A surface rich in carboxylates poses a chemical problem for any binder: its charged groups are well solvated by water, and covering them is costly unless they are given new partners. The site considered here, on a DUF4625 domain-containing protein from Bacteroidota, consists of strands and loops in which glutamates and aspartates lie alongside histidines and a few nonpolar side chains. All structures and outcomes that follow are computed, and none comes from measurement.

The target sequence is: MKRKTMASIFFMTLPILILSCKKEKADTEKPAIKMNSPTEDAEYKAGETIVFNATFTDNIALSEYDIDIHNGAGHGHGRMMGVWAIEISGELSGIMHIIKKEINIPNDADTGTYHMIVNALDKAGNEAEFEEIDFKIIL

The starting design, a helical minibinder of 72 residues, is: QKNYSKKQIREIVAKMRKKNGGGVNFEETREMVKSMKTIRMRLLLLFLLAGYAPSEEARKRLMELAKEVSSQ

Predicted complex (target, then binder):
């Protein structure tokens, strides 16, 4: 038995809380991501602009998001020339936040399949189930 | 388990890639992930390694591990 000095022993508050609505907002629910654009396998040319559009939600309070883009194929250059990779992050707030952002594709980006990975974090530290969207750069 | 800055994680990735000749050592990767304190650090490591993966098969295995980490 825990000593009374351990506040958790205050189970007089504990027993009611099974059904007492857990008012404390011990947030264990992950934030959610809804990808609006780009759509899976969207096609672009080097130098074009990706319109990123996603809706983030959380039951209590959002904190931040991240976008990672990288080429999926092992590129023969190996030296990063023509290899485009980028990391973008930003703040989120509230229970719903829409991010619209233009992402410029370098004029010298290699053709191929690219992976966009989108993640989010709420104020309680829960990580979203990240989204992965593939897009292509074509000639 | 340790706290790593984003810069330190990039350096770790560079060292792992150099040690493995640009390939991916999955046992080493799992151990490195395990040594990191937060899910965010673990995911950053895995996303970086996936971006440099030498094949789609290797990339998919790394992203599968990322899904496992994300579920922690």
């Amino acid at each position: 038995m825990k000593r009374k000095t351990m506040a958790s022993i205050f189970f007089m508050t504990l027993p009611i809380l099974i059904l007492s609505c857990k008012k404390e907002k011990a947030d264990t629910e992950k934030p959610a991501i809804k990808m609006n654009s780009p759509t899976e396998d969207a096609e672009y040319k080097a130098g074009e602009t990706i319109v990123f559009n996603a809706t983030f939600t959380d039951n209590i309070a959002l904190s931040e998001y991240d976008i990672d883009i990288h080429n999926g194929a092992g590129h023969g250059h190996g030296r990063m020339m023509g290899v485009w990779a980028i990391e973008i992050s930003g703040e989120l707030s509230g229970i719903m936040h829409i991010i619209k952002k233009e992402i410029n594709i370098p004029n010298d980006a290699d053709t191929g399949t690219y992976h966009m990975i989108v993640n989010a974090l709420d104020k309680a530290g829960n990580e979203a189930e990240f989204e992965e969207i593939d897009f292509k750069i074509i000639l | 388990q340790k706290n790593y800055s984003k810069k330190q994680i990039r350096e770790i990735v560079a060292k792992m890639r150099k040690k493995n000749g640009g390939g991916v050592n999955f046992e080493e990767t799992r151990e490195m992930v395990k040594s990191m304190k937060t899910i965010r650090m673990r995911l950053l490591l895995l996303f970086l390694l996936a971006g440099y993966a030498p094949s789609e098969e290797a990339r998919k295995r790394l992203m599968e591990l990322a899904k496992e980490v994300s579920s922690q």

In this design, Arg10 of helix 1 pairs with the target's Glu87. From helix 3, Ile39 rests against the target's Glu127, Arg40 pairs with Glu64 and Asp66, and Phe47 covers Ile117 and Phe130. From helix 4, Arg59 engages the target's His70, His115 and Glu132, while the binder's Met63, Ala66, Lys67 and Ser70 gather around the target's Phe130. Each mutant is made from, and compared with, the best design so far, called the baseline.

As a variant of the baseline, A53L is predicted to be a weaker binder. The binder's Ala53 lies in the loop between helices 3 and 4 and has no persistent contact with the target. The leucine mutant cannot be placed on the target reliably, so contacts offer no explanation.

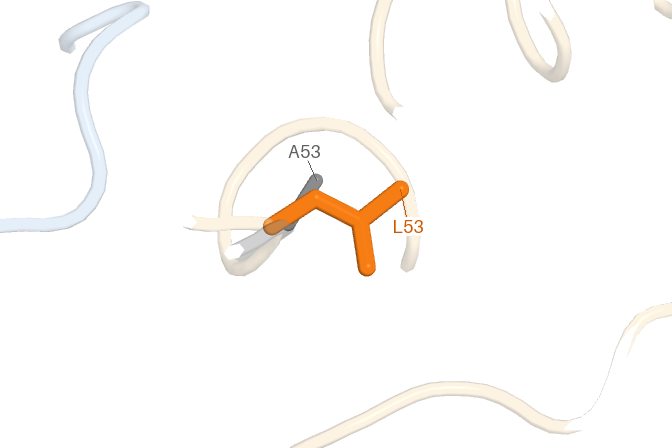
A53L laid onto the earlier design's pose, with the old side chain gray and the new one orange; target residues, blue in these close-ups, are too distant to appear. Here and below, any dashes link polar atoms that lie close in one sampled model; only those that persist from model to model count as bonds in the text.

Versus the baseline, G51R+K67R is probably the stronger binder. In helix 3, Gly51 only grazes the target, whereas Arg51 forms salt bridges with the target's Asp68 and Glu87 and lies against His70. In helix 4, Arg67 keeps the lysine's contact with the target's Phe130 and adds a hydrogen bond to its backbone. The binder's Glu56 also gains a hydrogen bond to the target's His115. Either arginine could account for the gain, and both are carried forward.

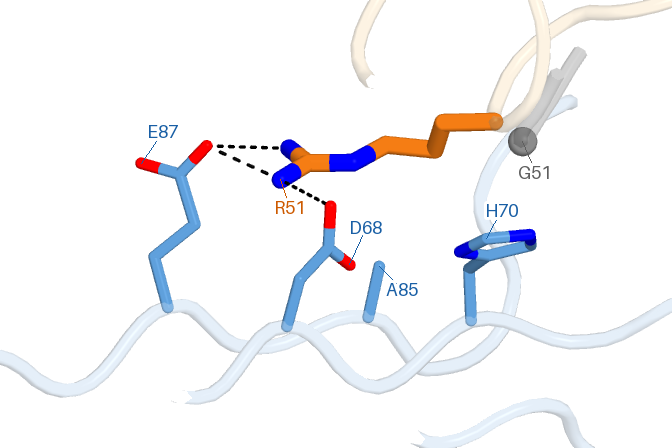
G51R with the target's Asp68, His70, Ala85 and Glu87.

The expected effect of I39R on affinity is detrimental. Ile39, in helix 3, rests against the target's Glu127, which might seem to invite a cation. The arginine instead loses that contact and comes close to the target's Lys30, so repulsion between like charges is a plausible cause.

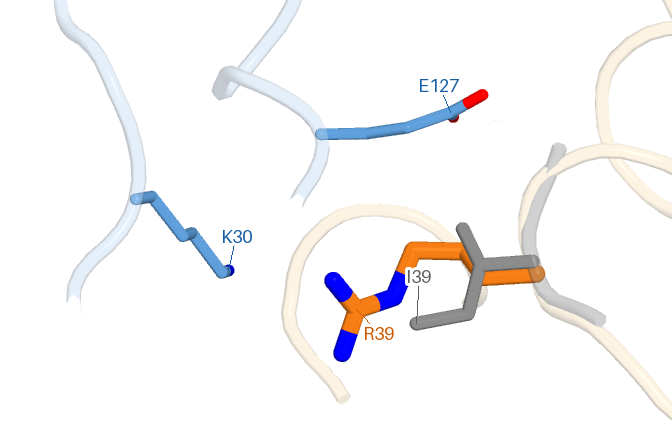
I39R with the target's Lys30 and Glu127.

In silico, the affinity of R10K+L43F falls far below that of the baseline. In helix 1, Lys10 fails to keep the arginine's salt bridge with the target's Glu87. The binder's Arg51 loses its bridge there too, although Lys6 gains one. In helix 3, Phe43 presses against the target's Glu127, which leucine only brushes, and the binder's Ser70 loses its hydrogen bond to the target's Ala128. This mutant alone cannot apportion the loss between the edits.

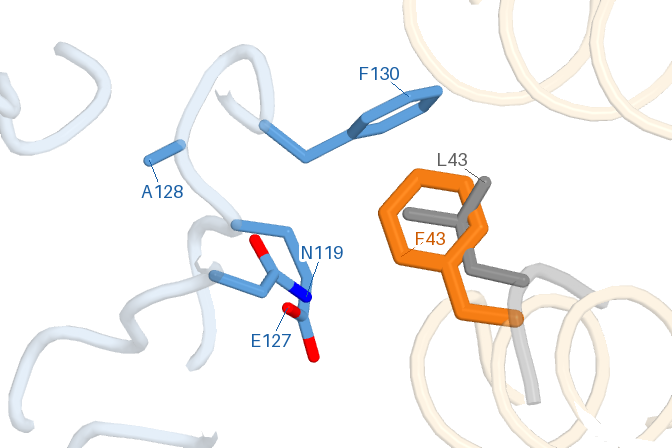
L43F with the target's Asn119, Glu127, Ala128 and Phe130.

From what the model says, A50R+E56K likely diminishes binding. Replacing an alanine at the margin of the interface, Arg50 reaches from helix 3 to the target's His115 and Glu132. The binder's Arg59, however, loses its salt bridge to that same glutamate and its hydrogen bond to the target's His70. In helix 4, Lys56 gives up the glutamate's contacts with the target's His75 and His115. The new arginine appears to compete for partners that are already engaged, though either edit may be responsible.

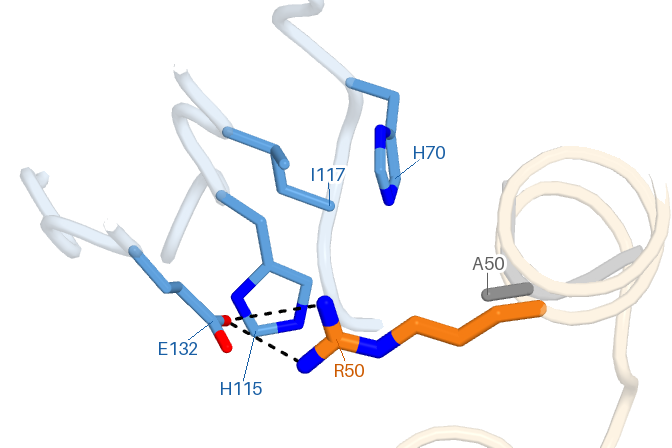
A50R with the target's His70, His115, Ile117 and Glu132.

What R59S is predicted to do to binding is reduce it. From helix 4, Arg59 hydrogen-bonds to the target's His70, lies against His115 and pairs with Glu132. Serine lacks both the reach and the charge, and merely skims the target's His75. The binder's Arg67 takes up Glu132, apparently without making good the loss.

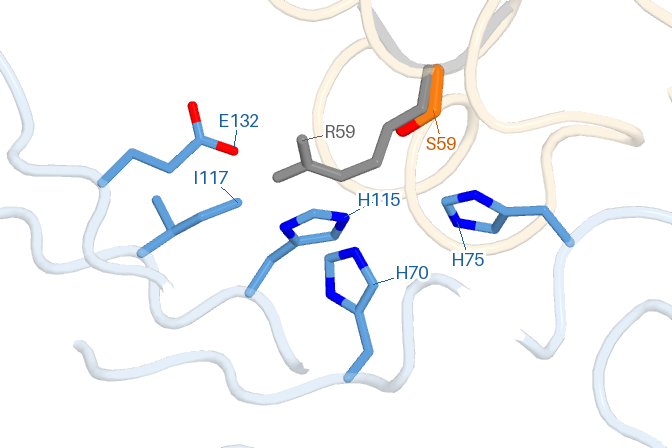
R59S with the target's His70, His75, His115, Ile117 and Glu132.

As a variant of the baseline, S70N is a stronger binder in the prediction. Near the end of helix 4, Asn70 retains the serine's hydrogen bonds, one from its own backbone to the target's Lys30 and another to the backbone of the target's Ala128. It adds a bond to the backbone of the target's Phe130 and a contact with Glu129, while the binder's Phe47 now also meets the target's Asn119. An amide can both donate and accept hydrogen bonds, which probably suits this exposed loop backbone. The edit joins the baseline.

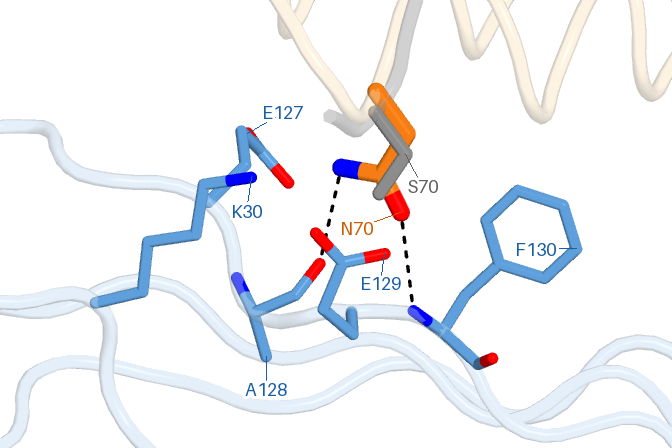
S70N with the target's Lys30, Ala128, Glu129 and Phe130.

Versus the baseline, S55T is probably an equally good binder. Serine and threonine at this binder loop position both make only glancing contact with the target's His75, so the added methyl seems to have little to act on. Ser55 is retained.

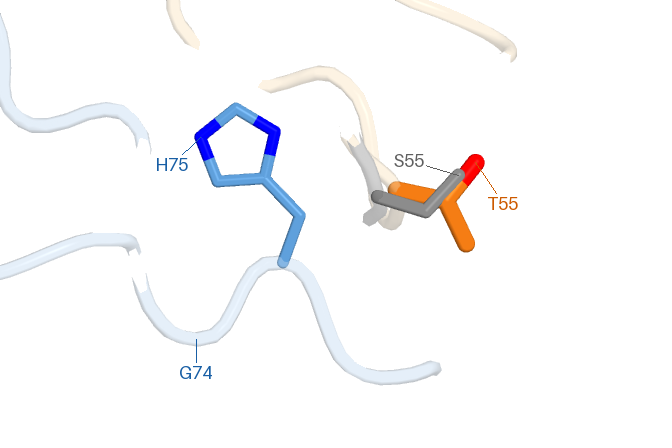
S55T with the target's Gly74 and His75.

The computed effect of F47M on affinity is strongly detrimental. Phe47, in helix 3, covers the target's Ile117, Asn119 and Phe130. Methionine still reaches the nonpolar pair but loses Asn119. The size of the penalty suggests that hydrophobicity alone is insufficient, and that a broad, rigid ring fills this patch better than a flexible chain.

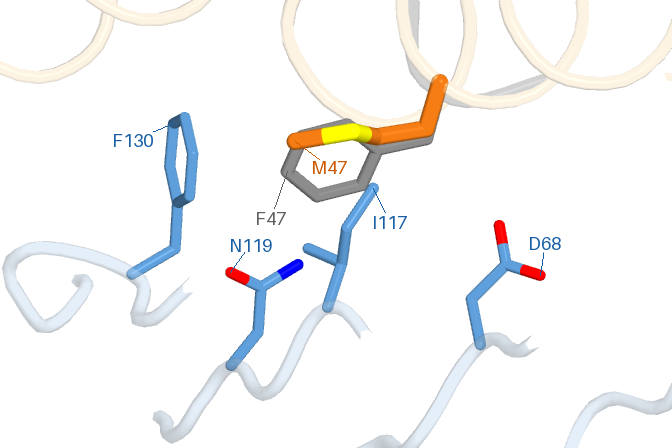
F47M with the target's Asp68, Ile117, Asn119 and Phe130.

In silico, the affinity of L43F, now made on its own, declines sharply relative to the baseline. The binder's Leu43 here touches the target's Glu127, and the ring extends this contact to Asn119 and Phe130. Yet the binder's Asn70 loses its hold on the target's Phe130, and Arg59 its hydrogen bond to the target's His70. The extra bulk probably pushes helix 4 out of position, and this edit could by itself explain the result for R10K+L43F.

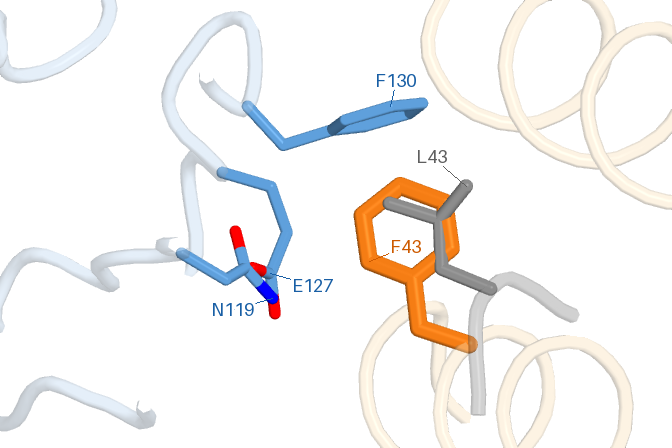
L43F with the target's Asn119, Glu127 and Phe130.

From what the model says, L43N+R51G likely diminishes binding by a wide margin. Asn43 stays against the target's Glu127 and adds a hydrogen bond to it, but Gly51 gives up the arginine's close contact with the target's His70 and Ala85. The binder's Glu56 and Arg59 also lose their hydrogen bonds to the target's His115 and His70, respectively. The new polar contact seems not to offset these losses, although neither edit is isolated.

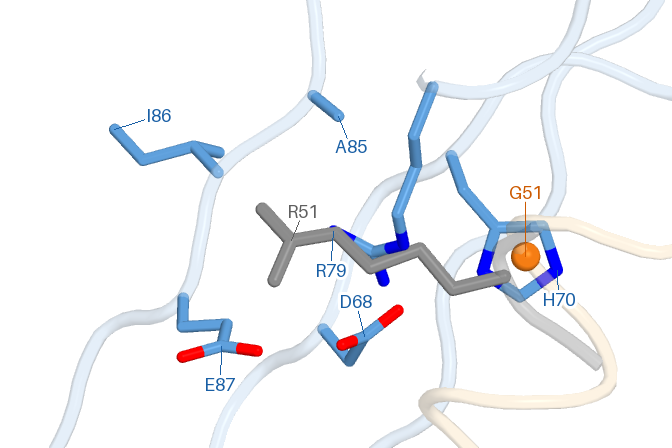
R51G with the target's Asp68, His70, Ala85 and Glu87.

What R51K is expected to do to binding is essentially nothing. In this baseline, Arg51 lies against the target's His70 and Ala85 and no longer shows its earlier salt bridges. Lysine keeps His70 and pairs with the target's Asp68 and Glu87, while the binder's Phe47 slips off the target's Asn119. Either long cation appears to serve, and arginine stays.

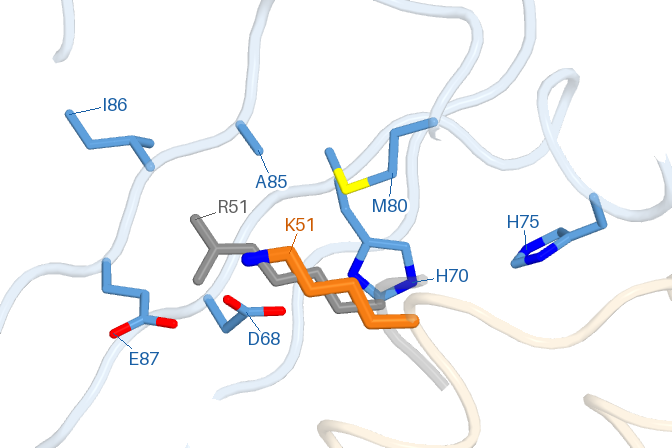
R51K with the target's Asp68, His70, Ala85 and Glu87.

As a variant of the baseline that now carries Asn70, I39R is predicted to be a much weaker binder. The arginine again trades contact with the target's Glu127 for proximity to Lys30. The disturbance also spreads: the binder's Leu43 leaves the target's Glu127, Phe47 leaves Asn119, and Arg67 loses its bond to the target's backbone. The repetition supports an electrostatic explanation.

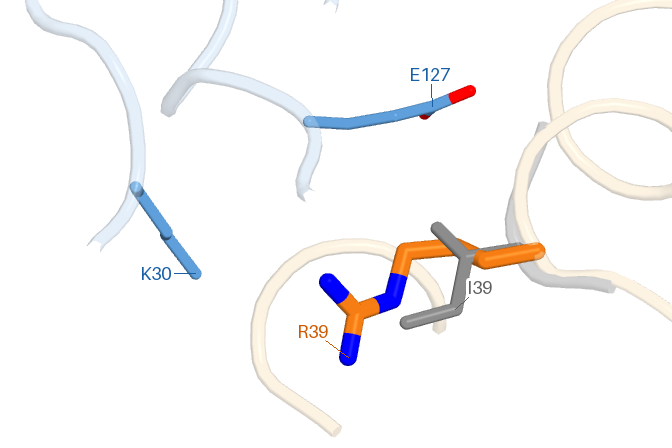
I39R with the target's Lys30 and Glu127.

Versus the baseline, E56I+R59E is probably by far the weaker binder. Ile56 touches the target's Ala73 instead of Gly72 and cannot reproduce the glutamate's hydrogen bond to His115. Glu59 hydrogen-bonds to the target's His70 and His115 but forfeits the salt bridge with Glu132, which the binder's Arg67 again takes up. As with R59S, losing the cation plausibly matters, though the isoleucine may contribute.

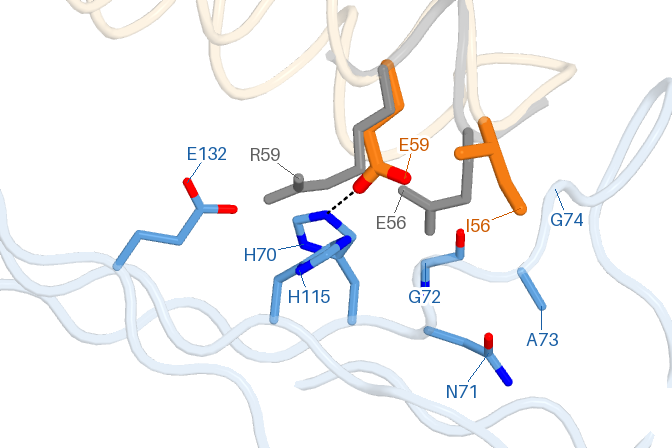
E56I+R59E with the target's His70, Gly72, Ala73, His115 and Glu132.

The predicted effect of A53S on affinity is detrimental. Neither residue makes lasting contact with the target, so the interface does not explain the result. Since a larger nonpolar residue and a small polar one both fare worse, alanine may favor the shape of the binder's own loop.

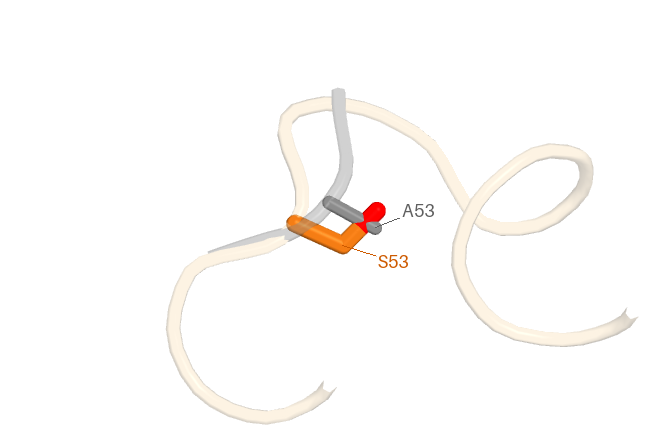
A53S, with no target residue near enough to be drawn.

In silico, the affinity of L43F+R51M drops steeply from the baseline. The edits replace binder residues that touch the target's Glu127 and its His70 and Ala85, respectively, but the mutant's placement is too uncertain for new contacts to be read. Because L43F alone carries a large predicted penalty, little can be concluded about Met51.

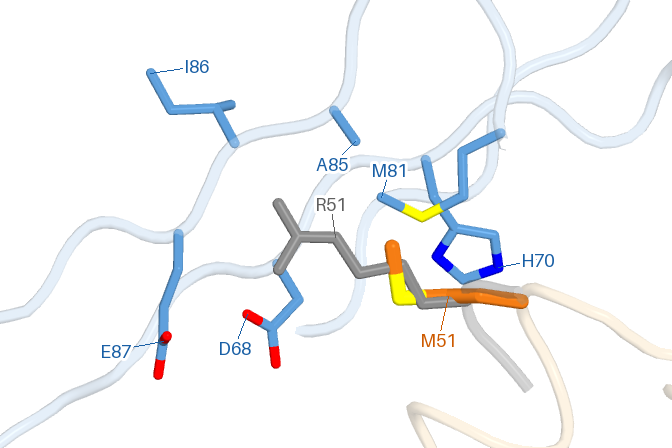
R51M with the target's Asp68, His70, Ala85 and Glu87.

From what the model says, R67M likely diminishes binding. Methionine preserves the contact with the target's Phe130 but lacks a donor for the arginine's hydrogen bond to that residue's backbone. The guanidinium therefore seems to contribute, through that bond or through its charge near an acidic surface.

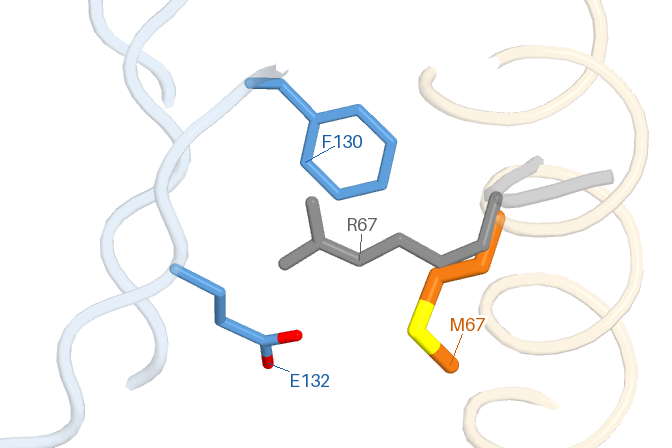
R67M with the target's Phe130 and Glu132.

What L48Y is predicted to do to binding is improve it. Leu48, in helix 3, makes no consistent contact with the target, whereas tyrosine lies against the target's Glu87 and hydrogen-bonds to it. The binder's Lys6 also gains a salt bridge with Glu87 and a hydrogen bond to the target's Ser89, and Leu43 now reaches the target's Phe130. The phenol probably succeeds by offering a polar partner to the carboxylate it covers. The edit is kept.

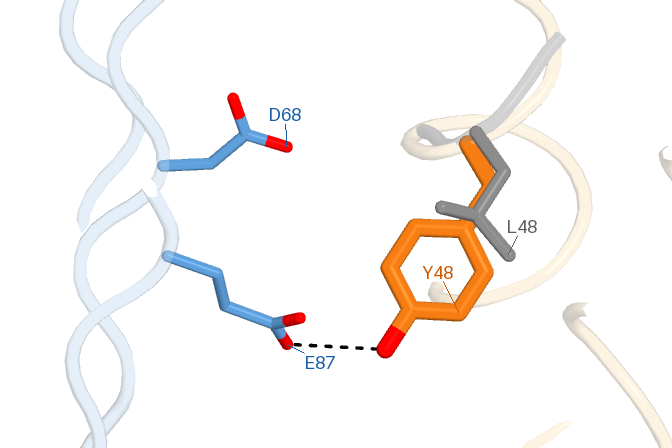
L48Y with the target's Asp68 and Glu87.

This mutant is the best design overall, differing from the start by G51R+K67R+S70N+L48Y. It is predicted to bind far better than the starting design, and its interface is modelled with confidence.

The final sequence is: QKNYSKKQIREIVAKMRKKNGGGVNFEETREMVKSMKTIRMRLLLLFYLARYAPSEEARKRLMELAREVNSQ

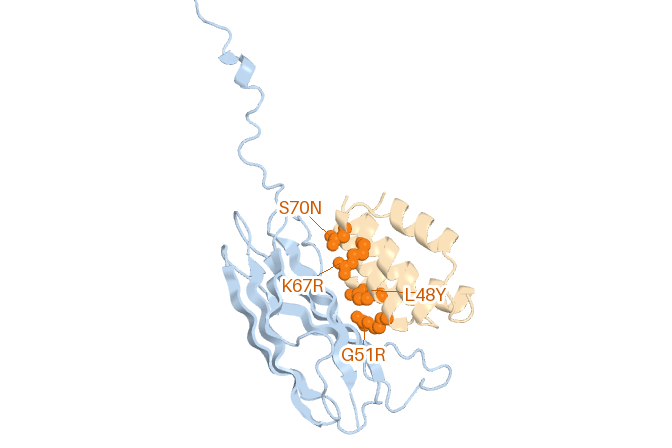
The whole final complex, with the target pale blue, the binder pale orange and the side chains that differ from the start as orange spheres.

Taken together, the predictions favor a binder that covers the target's Ile117 and Phe130 closely and supplies polar partners around them. The nonpolar center calls for an aromatic ring at binder position 47 and a side chain of leucine's size at 43, with Met63 and Ala66 alongside, though the latter two are untested. At the loop bearing the target's Phe130, asparagine is favored over serine at binder position 70, and arginine over methionine at 67, even though the arginine's bond to the target's backbone is absent from the final model.

Around this center, the predictions favor arginine at binder position 59 for the target's His70, His115 and Glu132, arginine or lysine at 51, and tyrosine at 48 for the target's Glu87. The binder's Lys6, Arg10 and Arg40 pair with further carboxylates and Glu56 bonds to the target's His115, but none of these is tested alone. Positive charge is not favored everywhere: arginine is to be avoided at binder position 39, beside the target's Lys30, and possibly at 50, where it seems to compete with the binder's Arg59. The predictions also disfavor phenylalanine at 43, methionine at 47, and leucine or serine in place of the binder's Ala53, even though that alanine makes no lasting contact with the target.